User: A tryptophan sits among lysines and polar side chains on a mostly helical face of my target, a DUF4145 domain-containing protein from Candidatus Berkelbacteria. What does this site want from an antibody Fv?

Target: MKKKSREIEVFDMIVGGIGRIFSRPFQKIFSSGKKISWQEVEDEFRRLDGIMRLGGEAHFRQAVIEADNFLDKVLKSRGALGKTLGERLKNIEKKFNQVGYQSAWNGHKLRNRIVHEHQFELLSREAQKALSNLKNAIKDLV

Starting Fv: VH: EVQLQQSGPELVKPGASVKISCKASGYTITDHPFNWVKQSHGKSLEWIGNINLRRGRISYNQKFKGKATLTVDKSSTTAYMELRSLTSEDSAVYYCTRVEIGDLYSAYWGQGTTLTVSS VL: DIVMTQSHKFMSTSVGDRVSITCKASQDVSFFLAWYQQKPGQSPKLLIYSADTRATGVPDRFTGSGSGTDFTFTISSVQAEDLAVYYCQQLYSDTSTFGGGTKLEIK

Backbone model:
Amino acid sequence: MKKKSREIEVFDMIVGGIGRIFSRPFQKIFSSGKKISWQEVEDEFRRLDGIMRLGGEAHFRQAVIEADNFLDKVLKSRGALGKTLGERLKNIEKKFNQVGYQSAWNGHKLRNRIVHEHQFELLSREAQKALSNLKNAIKDLV
Amino acid sequence: EVQLQQSGPELVKPGASVKISCKASGYTITDHPFNWVKQSHGKSLEWIGNINLRRGRISYNQKFKGKATLTVDKSSTTAYMELRSLTSEDSAVYYCTRVEIGDLYSAYWGQGTTLTVSS
Amino acid sequence: DIVMTQSHKFMSTSVGDRVSITCKASQDVSFFLAWYQQKPGQSPKLLIYSADTRATGVPDRFTGSGSGTDFTFTISSVQAEDLAVYYCQQLYSDTSTFGGGTKLEIK
């Protein structure tokens, strides 16, 4: 898994400070200042793993859905635009490597089956794969 | 129902260039990448790279940077691979493949294009 | 690059036998592994993806198992038409790589 630097954001804050006083709403000039830290990612992954260890289909569903929600939080923190997670994925595609992008879609496709297919039964193996995919996508973005 | 039709076999001299085409049919979504794979005679498969039709995003195996150039024609859903400065080591069967979005695995394969580089 | 090693280049078996083909990754690839069958004169065909999931239309005698670095492809009862070369492929890294292939010969 490749690491990404977070120091590039500091340059944007320095350059933008003077020009904003007189011309436009700061909300559109400032991208979200909430970067998701590596510590927050590790804490969330540990929490999700804990849910999986409780066992049973309900916990498998919970873990996948919550991992998908965390991916969306990370997408928004990277400035991804769109009304749905799928639109945000397409909007920010160039920030992923190819494996990370496909992993995001793979995990999100299972989450969509969980919430839209009334009789879908989620096995531990399928949940583990989806969780691994969603984690891989999150790591690629942080 | 998805079909990948590749251009026919090529016999070329060393030092030349060749351009292999891969036309998708039954394919309505342009977000799915095309992959290219090399198979030398009696040997394993090597991934060359991929290209996304809609965005033109290209990833190469480092081994093939400078040898292969991937392009697309979005209007005809055709991917192309150009191989330059050909040597006998470039003689192989070349495949194009397609994956579905969210899948990493090559479910659809073209018929292959045999390239022979001979003096 | 992640090196994929198939320890046997050739295997000889008989119709009805159980055969297993191994694939070892030089580093952890989780479950991002596929198995392909290539019959003489044909393009490769996807049999197994995500380490253990059969592709559509693939007979249930073909199975996959493993995760991480050690993977196994098994044919539970070999048929005459299973004469082919079998390849593993990792799809974990940005540069995908294949194993060297294992040719299955049917007596």
């Amino acid at each position: 898994m490749k690491k990404k630097s977070r120091e590039i954001e500091v340059f944007d804050m320095i350059v933008g400070g003077i020009g904003r006083i007189f011309s436009r709403p700061f909300q559109k000039i400032f991208s979200s200042g909430k970067k998701i830290s590596w510590q927050e990612v590790e804490d969330e992954f540990r929490r999700l793993d804990g849910i999986m260890r409780l066992g049973g289909e309900a916990h498998f569903r919970q873990a996948v859905i919550e991992a998908d929600n965390f991916l969306d939080k990370v997408l928004k923190s990277r400035g991804a635009l769109g009304k749905t997670l799928g639109e945000r994925l397409k909007n920010i595609e160039k920030k992923f490597n190819q494996v990370g992008y496909q992993s995001a879609w793979n995990g999100h496709k299972l989450r969509n089956r969980i919430v839209h297919e009334h009789q879908f039964e989620l096995l531990s193996r399928e949940a583990q794969k989806a969780l691994s995919n969603l984690k891989n996508a999150i790591k690629d973005l942080v | 129902e998805v079909q990948l039709q590749q251009s026919g076999p090529e016999l070329v001299k060393p030092g030349a260039s060749v351009k292999i085409s891969c036309k998708a049919s039954g394919y309505t979504i342009t977000d799915h990448p095309f992959n290219w794979v090399k198979q030398s005679h009696g040997k394993s498969l090597e991934w060359i790279g991929n290209i996304n039709l809609r965005r033109g995003r290209i990833s190469y195996n480092q081994k093939f940077k400078g040898k292969a150039t991937l392009t697309v024609d979005k209007s005809s859903t055709t991917a192309y691979m150009e191989l330059r400065s050909l040597t006998s080591e470039d003689s192989a069967v070349y495949y194009c493949t397609r994956v579905e979005i969210g899948d990493l695995y090559s479910a659809y394969w073209g018929q292959g294009t045999t390239l022979t580089v001979s003096s | 690059d992640i090196v994929m090693t198939q320890s046997h280049k050739f295997m000889s078996t008989s119709v009805g036998d159980r055969v297993s083909i191994t694939c070892k990754a030089s580093q952890d690839v989780s479950f991002f592994l596929a198995w392909y069958q290539q019959k003489p004169g044909q393009s490769p065909k996807l049999l197994i993806y995500s380490a253990d999931t059969r592709a559509t239309g693939v007979p249930d005698r073909f199975t996959g198992s493993g995760s991480g670095t050690d993977f196994t492809f098994t044919i539970s009862s070999v048929q005459a038409e299973d004469l082919a070369v079998y390849y593993c492929q990792q799809l974990y890294s940005d540069t995908s790589t294949f194993g060297g292939g294992t040719k299955l010969e049917i007596k």

Reply: All structures and binding outcomes here are computed, and none has been checked by experiment. Numbering runs sequentially along each chain. Antibody residues are marked heavy or light, and unmarked residues are the target's. Each mutant is compared with the template, the best design so far.

User: What does heavy Leu53Ala do?

Reply: Predicted binding is essentially unchanged. Neither side chain keeps in touch with the target from this CDR-H2 position, and new packing elsewhere, against Asn97 and Val99, brings no clear benefit. The starting Fv remains the template.

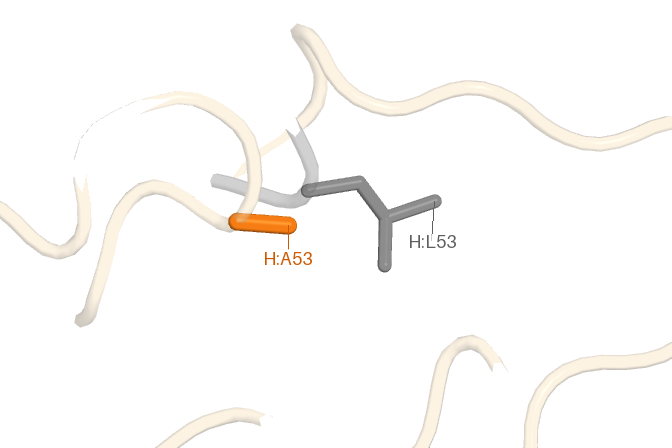
Heavy Leu53Ala, with the old side chain gray and the new one orange; target residues, blue in other close-ups, are too distant to appear. Throughout, dashed lines are the polar contacts of just the one model drawn; the discussion ignores those that don't recur across predictions.

User: And light Ser30Gln?

Reply: This is predicted to strengthen binding. In CDR-L1, serine hydrogen-bonds to Ser132, whereas glutamine reaches Asn136, one helical turn along. The longer amide probably suits that partner, though packing also changes elsewhere, with gains and losses. This mutant becomes the template.

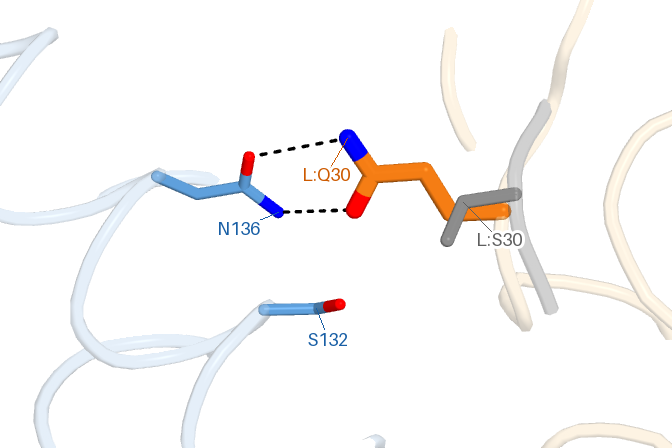
Light Ser30Gln beside target Ser132 and Asn136.

User: How about heavy Asp103Tyr with light Ser50Asp?

Reply: The pair is predicted to weaken binding, so the template stays. Heavy Asp103 hydrogen-bonds to Gln102, while tyrosine does so through its backbone. Light position 50 keeps its backbone bond to Lys129, and heavy Arg55 loses a bond to the Glu93 backbone. Neither substitution can be singled out.

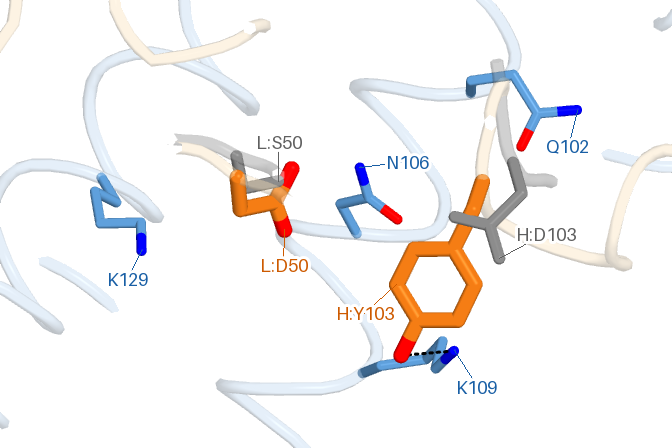
Heavy Asp103Tyr and light Ser50Asp with target Gln102, Asn106, Lys109 and Lys129.

User: What about heavy Pro33Phe with heavy Asn52Ser?

Reply: Together they are predicted to strengthen binding greatly. Proline in CDR-H1 has no lasting contact, but phenylalanine lies against Gln98 and Gln102, plausibly because its broad ring can cover their side chains. Heavy position 52 goes from grazing Gln98 to grazing Glu93. Nearby contacts rearrange, with heavy Ile101 gaining Tyr101 and heavy Arg55 losing two backbone partners. Credit belongs to the pair, and both enter the template.

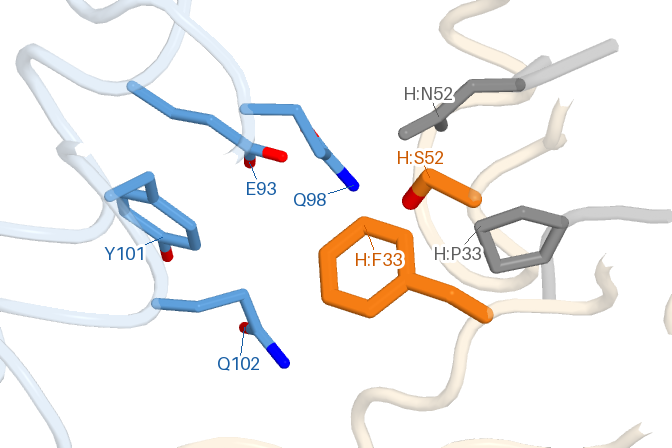
Heavy Pro33Phe and heavy Asn52Ser with target Glu93, Gln98, Tyr101 and Gln102.

User: Light Asp52Tyr with light Tyr92Val?

Reply: Binding is predicted to weaken sharply, and neither is kept. Light Asp52 in CDR-L2 forms salt bridges with Arg125 and Lys129. Tyrosine rests on Arg125 and bonds to its backbone, but cannot pair with either charge, a likely cost. Light position 92 only brushes the target before and after.

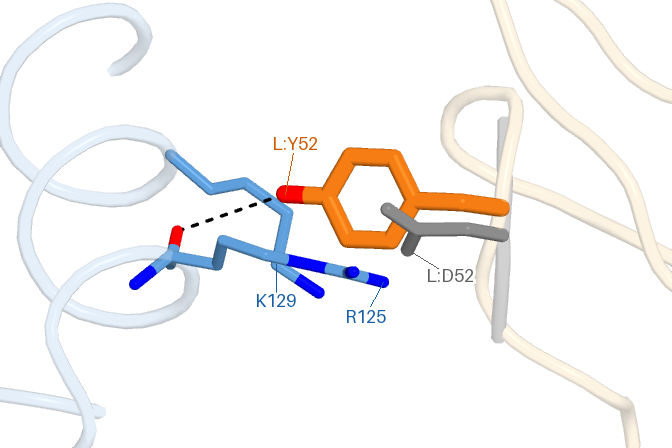
Light Asp52Tyr beside target Arg125 and Lys129.

User: What happens with heavy Phe33Pro and heavy Ile101Pro?

Reply: They are predicted to weaken binding severely. In the template, heavy Phe33 covers Gln98 and Gln102, while heavy Ile101 sits against Tyr101 and Trp105 and bonds through its backbone to Lys109. The mutant cannot be placed reliably, so its contacts are unknown. Proline may remove packing and distort CDR-H3. The template stands.

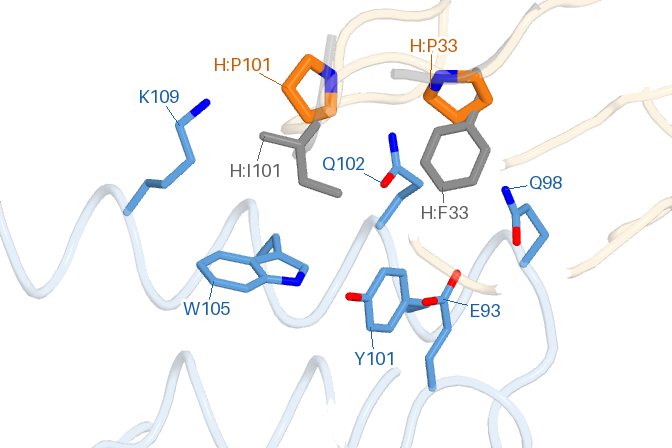
Heavy Ile101Pro and heavy Phe33Pro, laid onto the template's pose, with target Gln98, Tyr101, Gln102, Trp105 and Lys109.

User: And light Ser50Arg?

Reply: Predicted binding weakens greatly, so serine stays. Both residues touch Lys129 and hydrogen-bond to it through their backbone, but arginine brings a positive charge close to that lysine. Repulsion is the likely explanation.

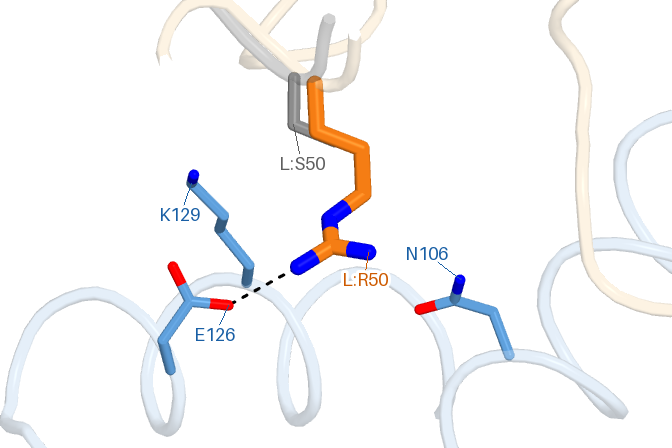
Light Ser50Arg with target Asn106, Glu126 and Lys129.

User: Heavy Ile101Leu with light Leu91Met?

Reply: These leave predicted binding about level. At heavy position 101, leucine keeps the Trp105 packing and the backbone bond to Lys109 but loses Tyr101. Light position 91 skims Val99 either way. Similar hydrophobic side chains seem tolerated, and the template is unchanged.

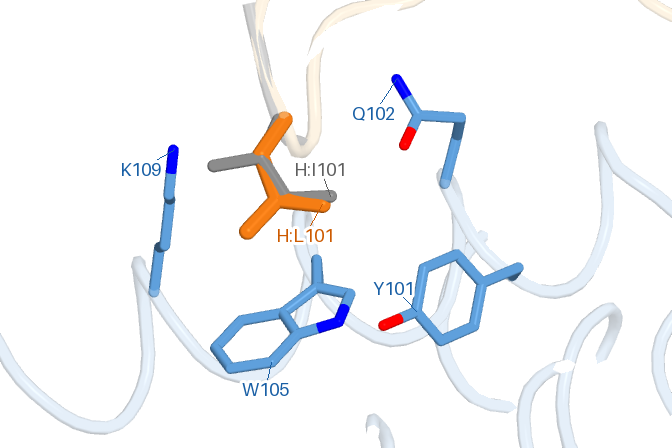
Heavy Ile101Leu with target Tyr101, Gln102, Trp105 and Lys109.

User: How do light Asp52Ser and light Ser93Arg fare?

Reply: This mutant is predicted to weaken binding substantially and is set aside. The new serine hydrogen-bonds to Arg125 and Lys129, but both salt bridges disappear, again suggesting that charge matters here. Light position 93 remains at the fringe near Val99, although its neighbour, light Asp94, loses a bond to Asn97, so the arginine may contribute.

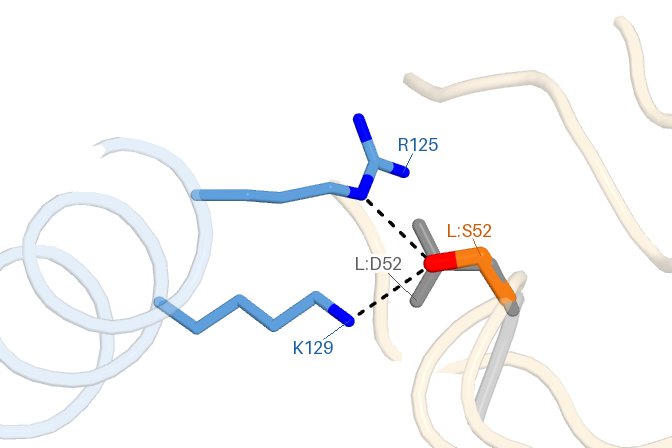
Light Asp52Ser beside target Arg125 and Lys129.

User: Heavy Arg54Lys with heavy Gly102Ser?

Reply: Weaker binding is predicted, and the template holds. Heavy Arg54 lies against Lys90, forms a salt bridge with Glu93 and hydrogen-bonds to Tyr101. Lysine sustains none of this, perhaps because it lacks arginine's broad, branched tip. The new serine retains glycine's backbone bond to Asn106 and adds contact with Trp105, but bonds from heavy Glu100 to Gln102 and light Gln30 to Asn136 vanish.

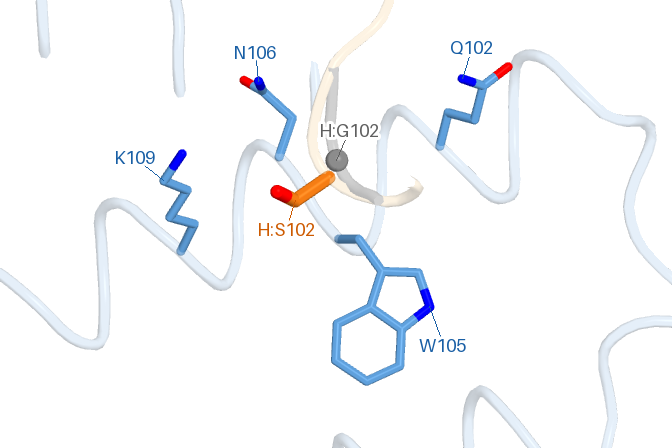
Heavy Gly102Ser with target Gln102, Trp105, Asn106 and Lys109.

User: What about heavy Asp31Ile with heavy Leu104Phe?

Reply: They are predicted to weaken binding by a wide margin, so neither carries forward. Heavy position 31 stays peripheral. Leucine contacts Gln102, and phenylalanine adds Trp105 and Asn106, yet heavy Phe33 loses Gln102 and heavy Ile101 loses its bond to Lys109. The larger ring may gain contacts at its neighbours' expense.

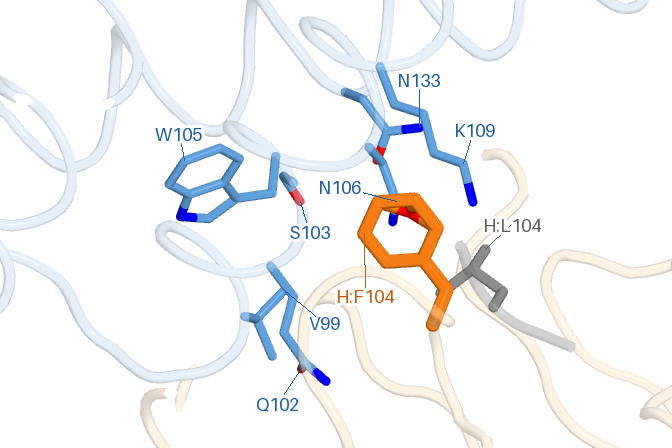
Heavy Leu104Phe among target Gln102, Ser103, Trp105, Asn106 and Asn133.

User: And heavy Arg55Ser with heavy Leu104His?

Reply: Binding is predicted to strengthen. Histidine preserves leucine's packing against Gln102, adds Ser103, and hydrogen-bonds to Ser103 and Asn133, so a polar ring appears to suit this polar patch. Heavy position 55 trades a salt bridge with Glu93 and a bond to the Lys90 backbone for a hydrogen bond to Glu93. Their separate effects are unknown, and both join the template.

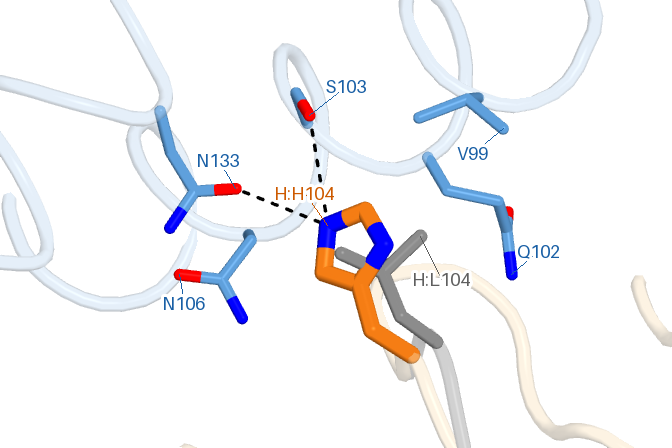
Heavy Leu104His among target Val99, Gln102, Ser103, Asn106 and Asn133.

User: Heavy Asp103Glu with heavy Tyr105Phe?

Reply: This combination is predicted to weaken binding and is dropped. Glutamate loses aspartate's backbone bond to Gln102 and only grazes Trp105 and Lys109. Phenylalanine meets Gln102 where tyrosine has no stable contact, but heavy Phe33 lets go of that residue. Despite some new contacts elsewhere, heavy Asp31 also loses its salt bridge with Lys90.

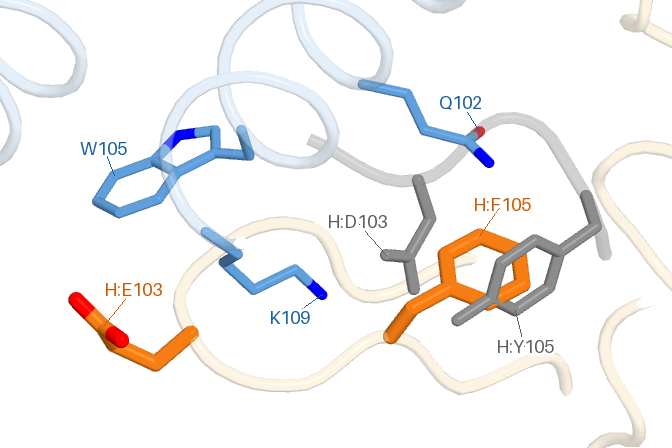
Heavy Asp103Glu and heavy Tyr105Phe near target Gln102, Trp105 and Lys109, with the template laid onto the new pose.

User: Light Thr53Asp with light Asp94Gln?

Reply: Predicted binding hardly moves. Light position 53 exchanges a hydrogen bond to Lys129 for a salt bridge. At light position 94, glutamine keeps the Asn97 packing, adds Val99, and bonds to Asn97 and the Gln98 backbone. These richer contacts do not explain the flat result, and the template stays.

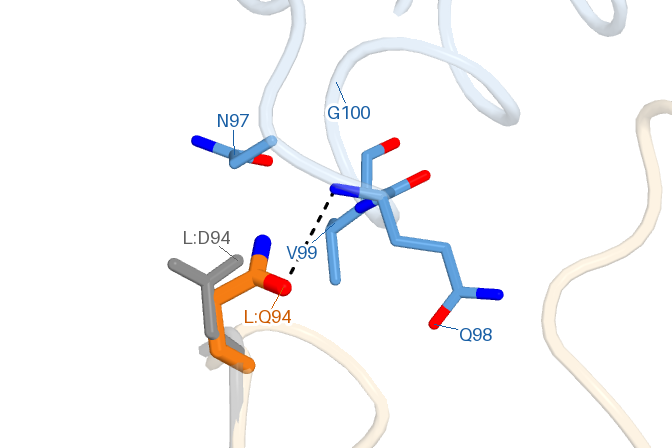
Light Asp94Gln beside target Asn97, Gln98, Val99 and Gly100.

User: How about heavy Asp103Glu with light Leu91Ala?

Reply: Much weaker binding is predicted, so both are discarded. Glutamate again loses the backbone bond to Gln102, while light position 91 still just brushes Val99. The antibody shifts on the target, gaining some contacts but parting heavy Asp31 from Lys90 and heavy Phe33 from Gln102. The smaller alanine might leave the loops less well supported.

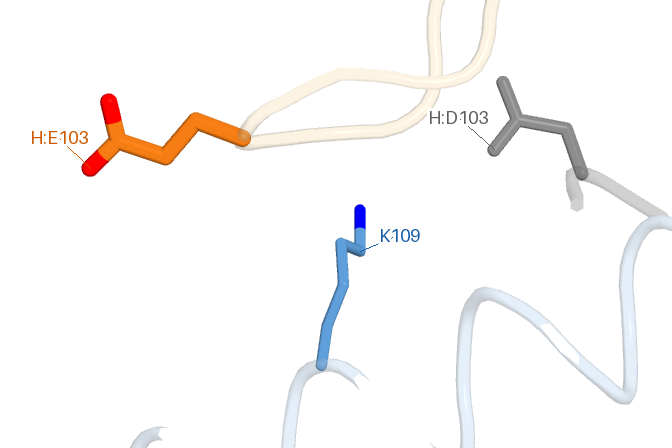
Heavy Asp103Glu near target Lys109, with the template laid onto the new pose.

User: Heavy Ser55Tyr with heavy Val99Gly?

Reply: The two are predicted to weaken binding greatly, leaving the template in place. Tyrosine leans on Glu93 without serine's hydrogen bond, and glycine loses valine's faint contact with Gln102. Heavy Arg54 loses its bonds to Glu93 and Tyr101, and heavy Asp31 its bridge to Lys90. Crowding in CDR-H2 or a looser CDR-H3 could be responsible.

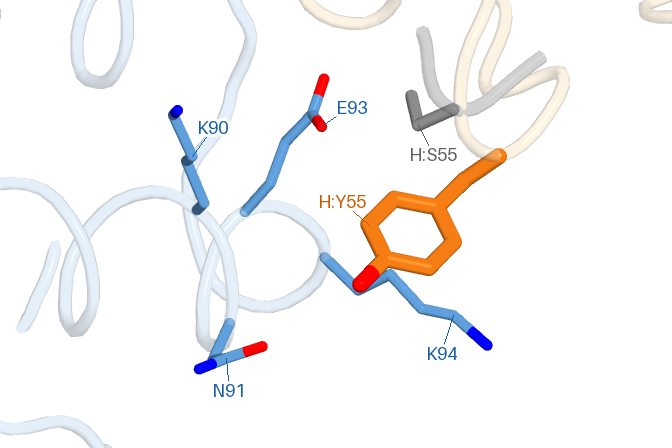
Heavy Ser55Tyr with target Lys90, Asn91, Glu93 and Lys94.

User: Which design comes out best?

Reply: The one carrying light Ser30Gln and heavy Pro33Phe, Asn52Ser, Arg55Ser and Leu104His. It has a confidently modelled interface and is predicted to bind far more strongly than the starting Fv.

Its sequence: VH: EVQLQQSGPELVKPGASVKISCKASGYTITDHFFNWVKQSHGKSLEWIGNISLRSGRISYNQKFKGKATLTVDKSSTTAYMELRSLTSEDSAVYYCTRVEIGDHYSAYWGQGTTLTVSS VL: DIVMTQSHKFMSTSVGDRVSITCKASQDVQFFLAWYQQKPGQSPKLLIYSADTRATGVPDRFTGSGSGTDFTFTISSVQAEDLAVYYCQQLYSDTSTFGGGTKLEIK

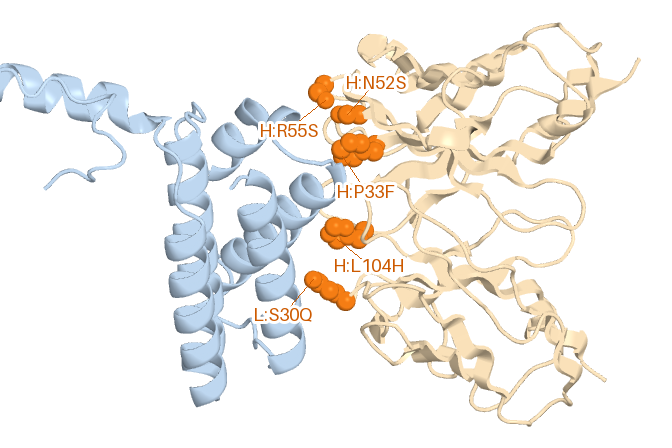
The final complex, with the target pale blue, the antibody pale orange and side chains that differ from the start as orange spheres.

User: So what does this target want from a binder?

Reply: At the centre, the predictions favor an aromatic ring at heavy 33 over Gln98 and Gln102, isoleucine or leucine at heavy 101 against Trp105, and histidine at heavy 104 linking Ser103 and Asn133. The backbone of heavy 100 to 103 bonds to Gln102, Asn106 and Lys109, which argues for preserving that loop, including heavy Gly102 and heavy Asp103.

Around it, they favor arginine at heavy 54 and a small polar residue at heavy 55 facing Glu93, glutamine at light 30 reaching Asn136, and aspartate at light 52 pairing with Arg125 and Lys129.

They disfavor positive charge at light 50, a neutral light 52, proline at heavy 33 and 101, and bulky substitutions that add contacts while disturbing established ones. Most of these preferences are inferred from paired substitutions; those at light 30 and light 50 rest on single changes.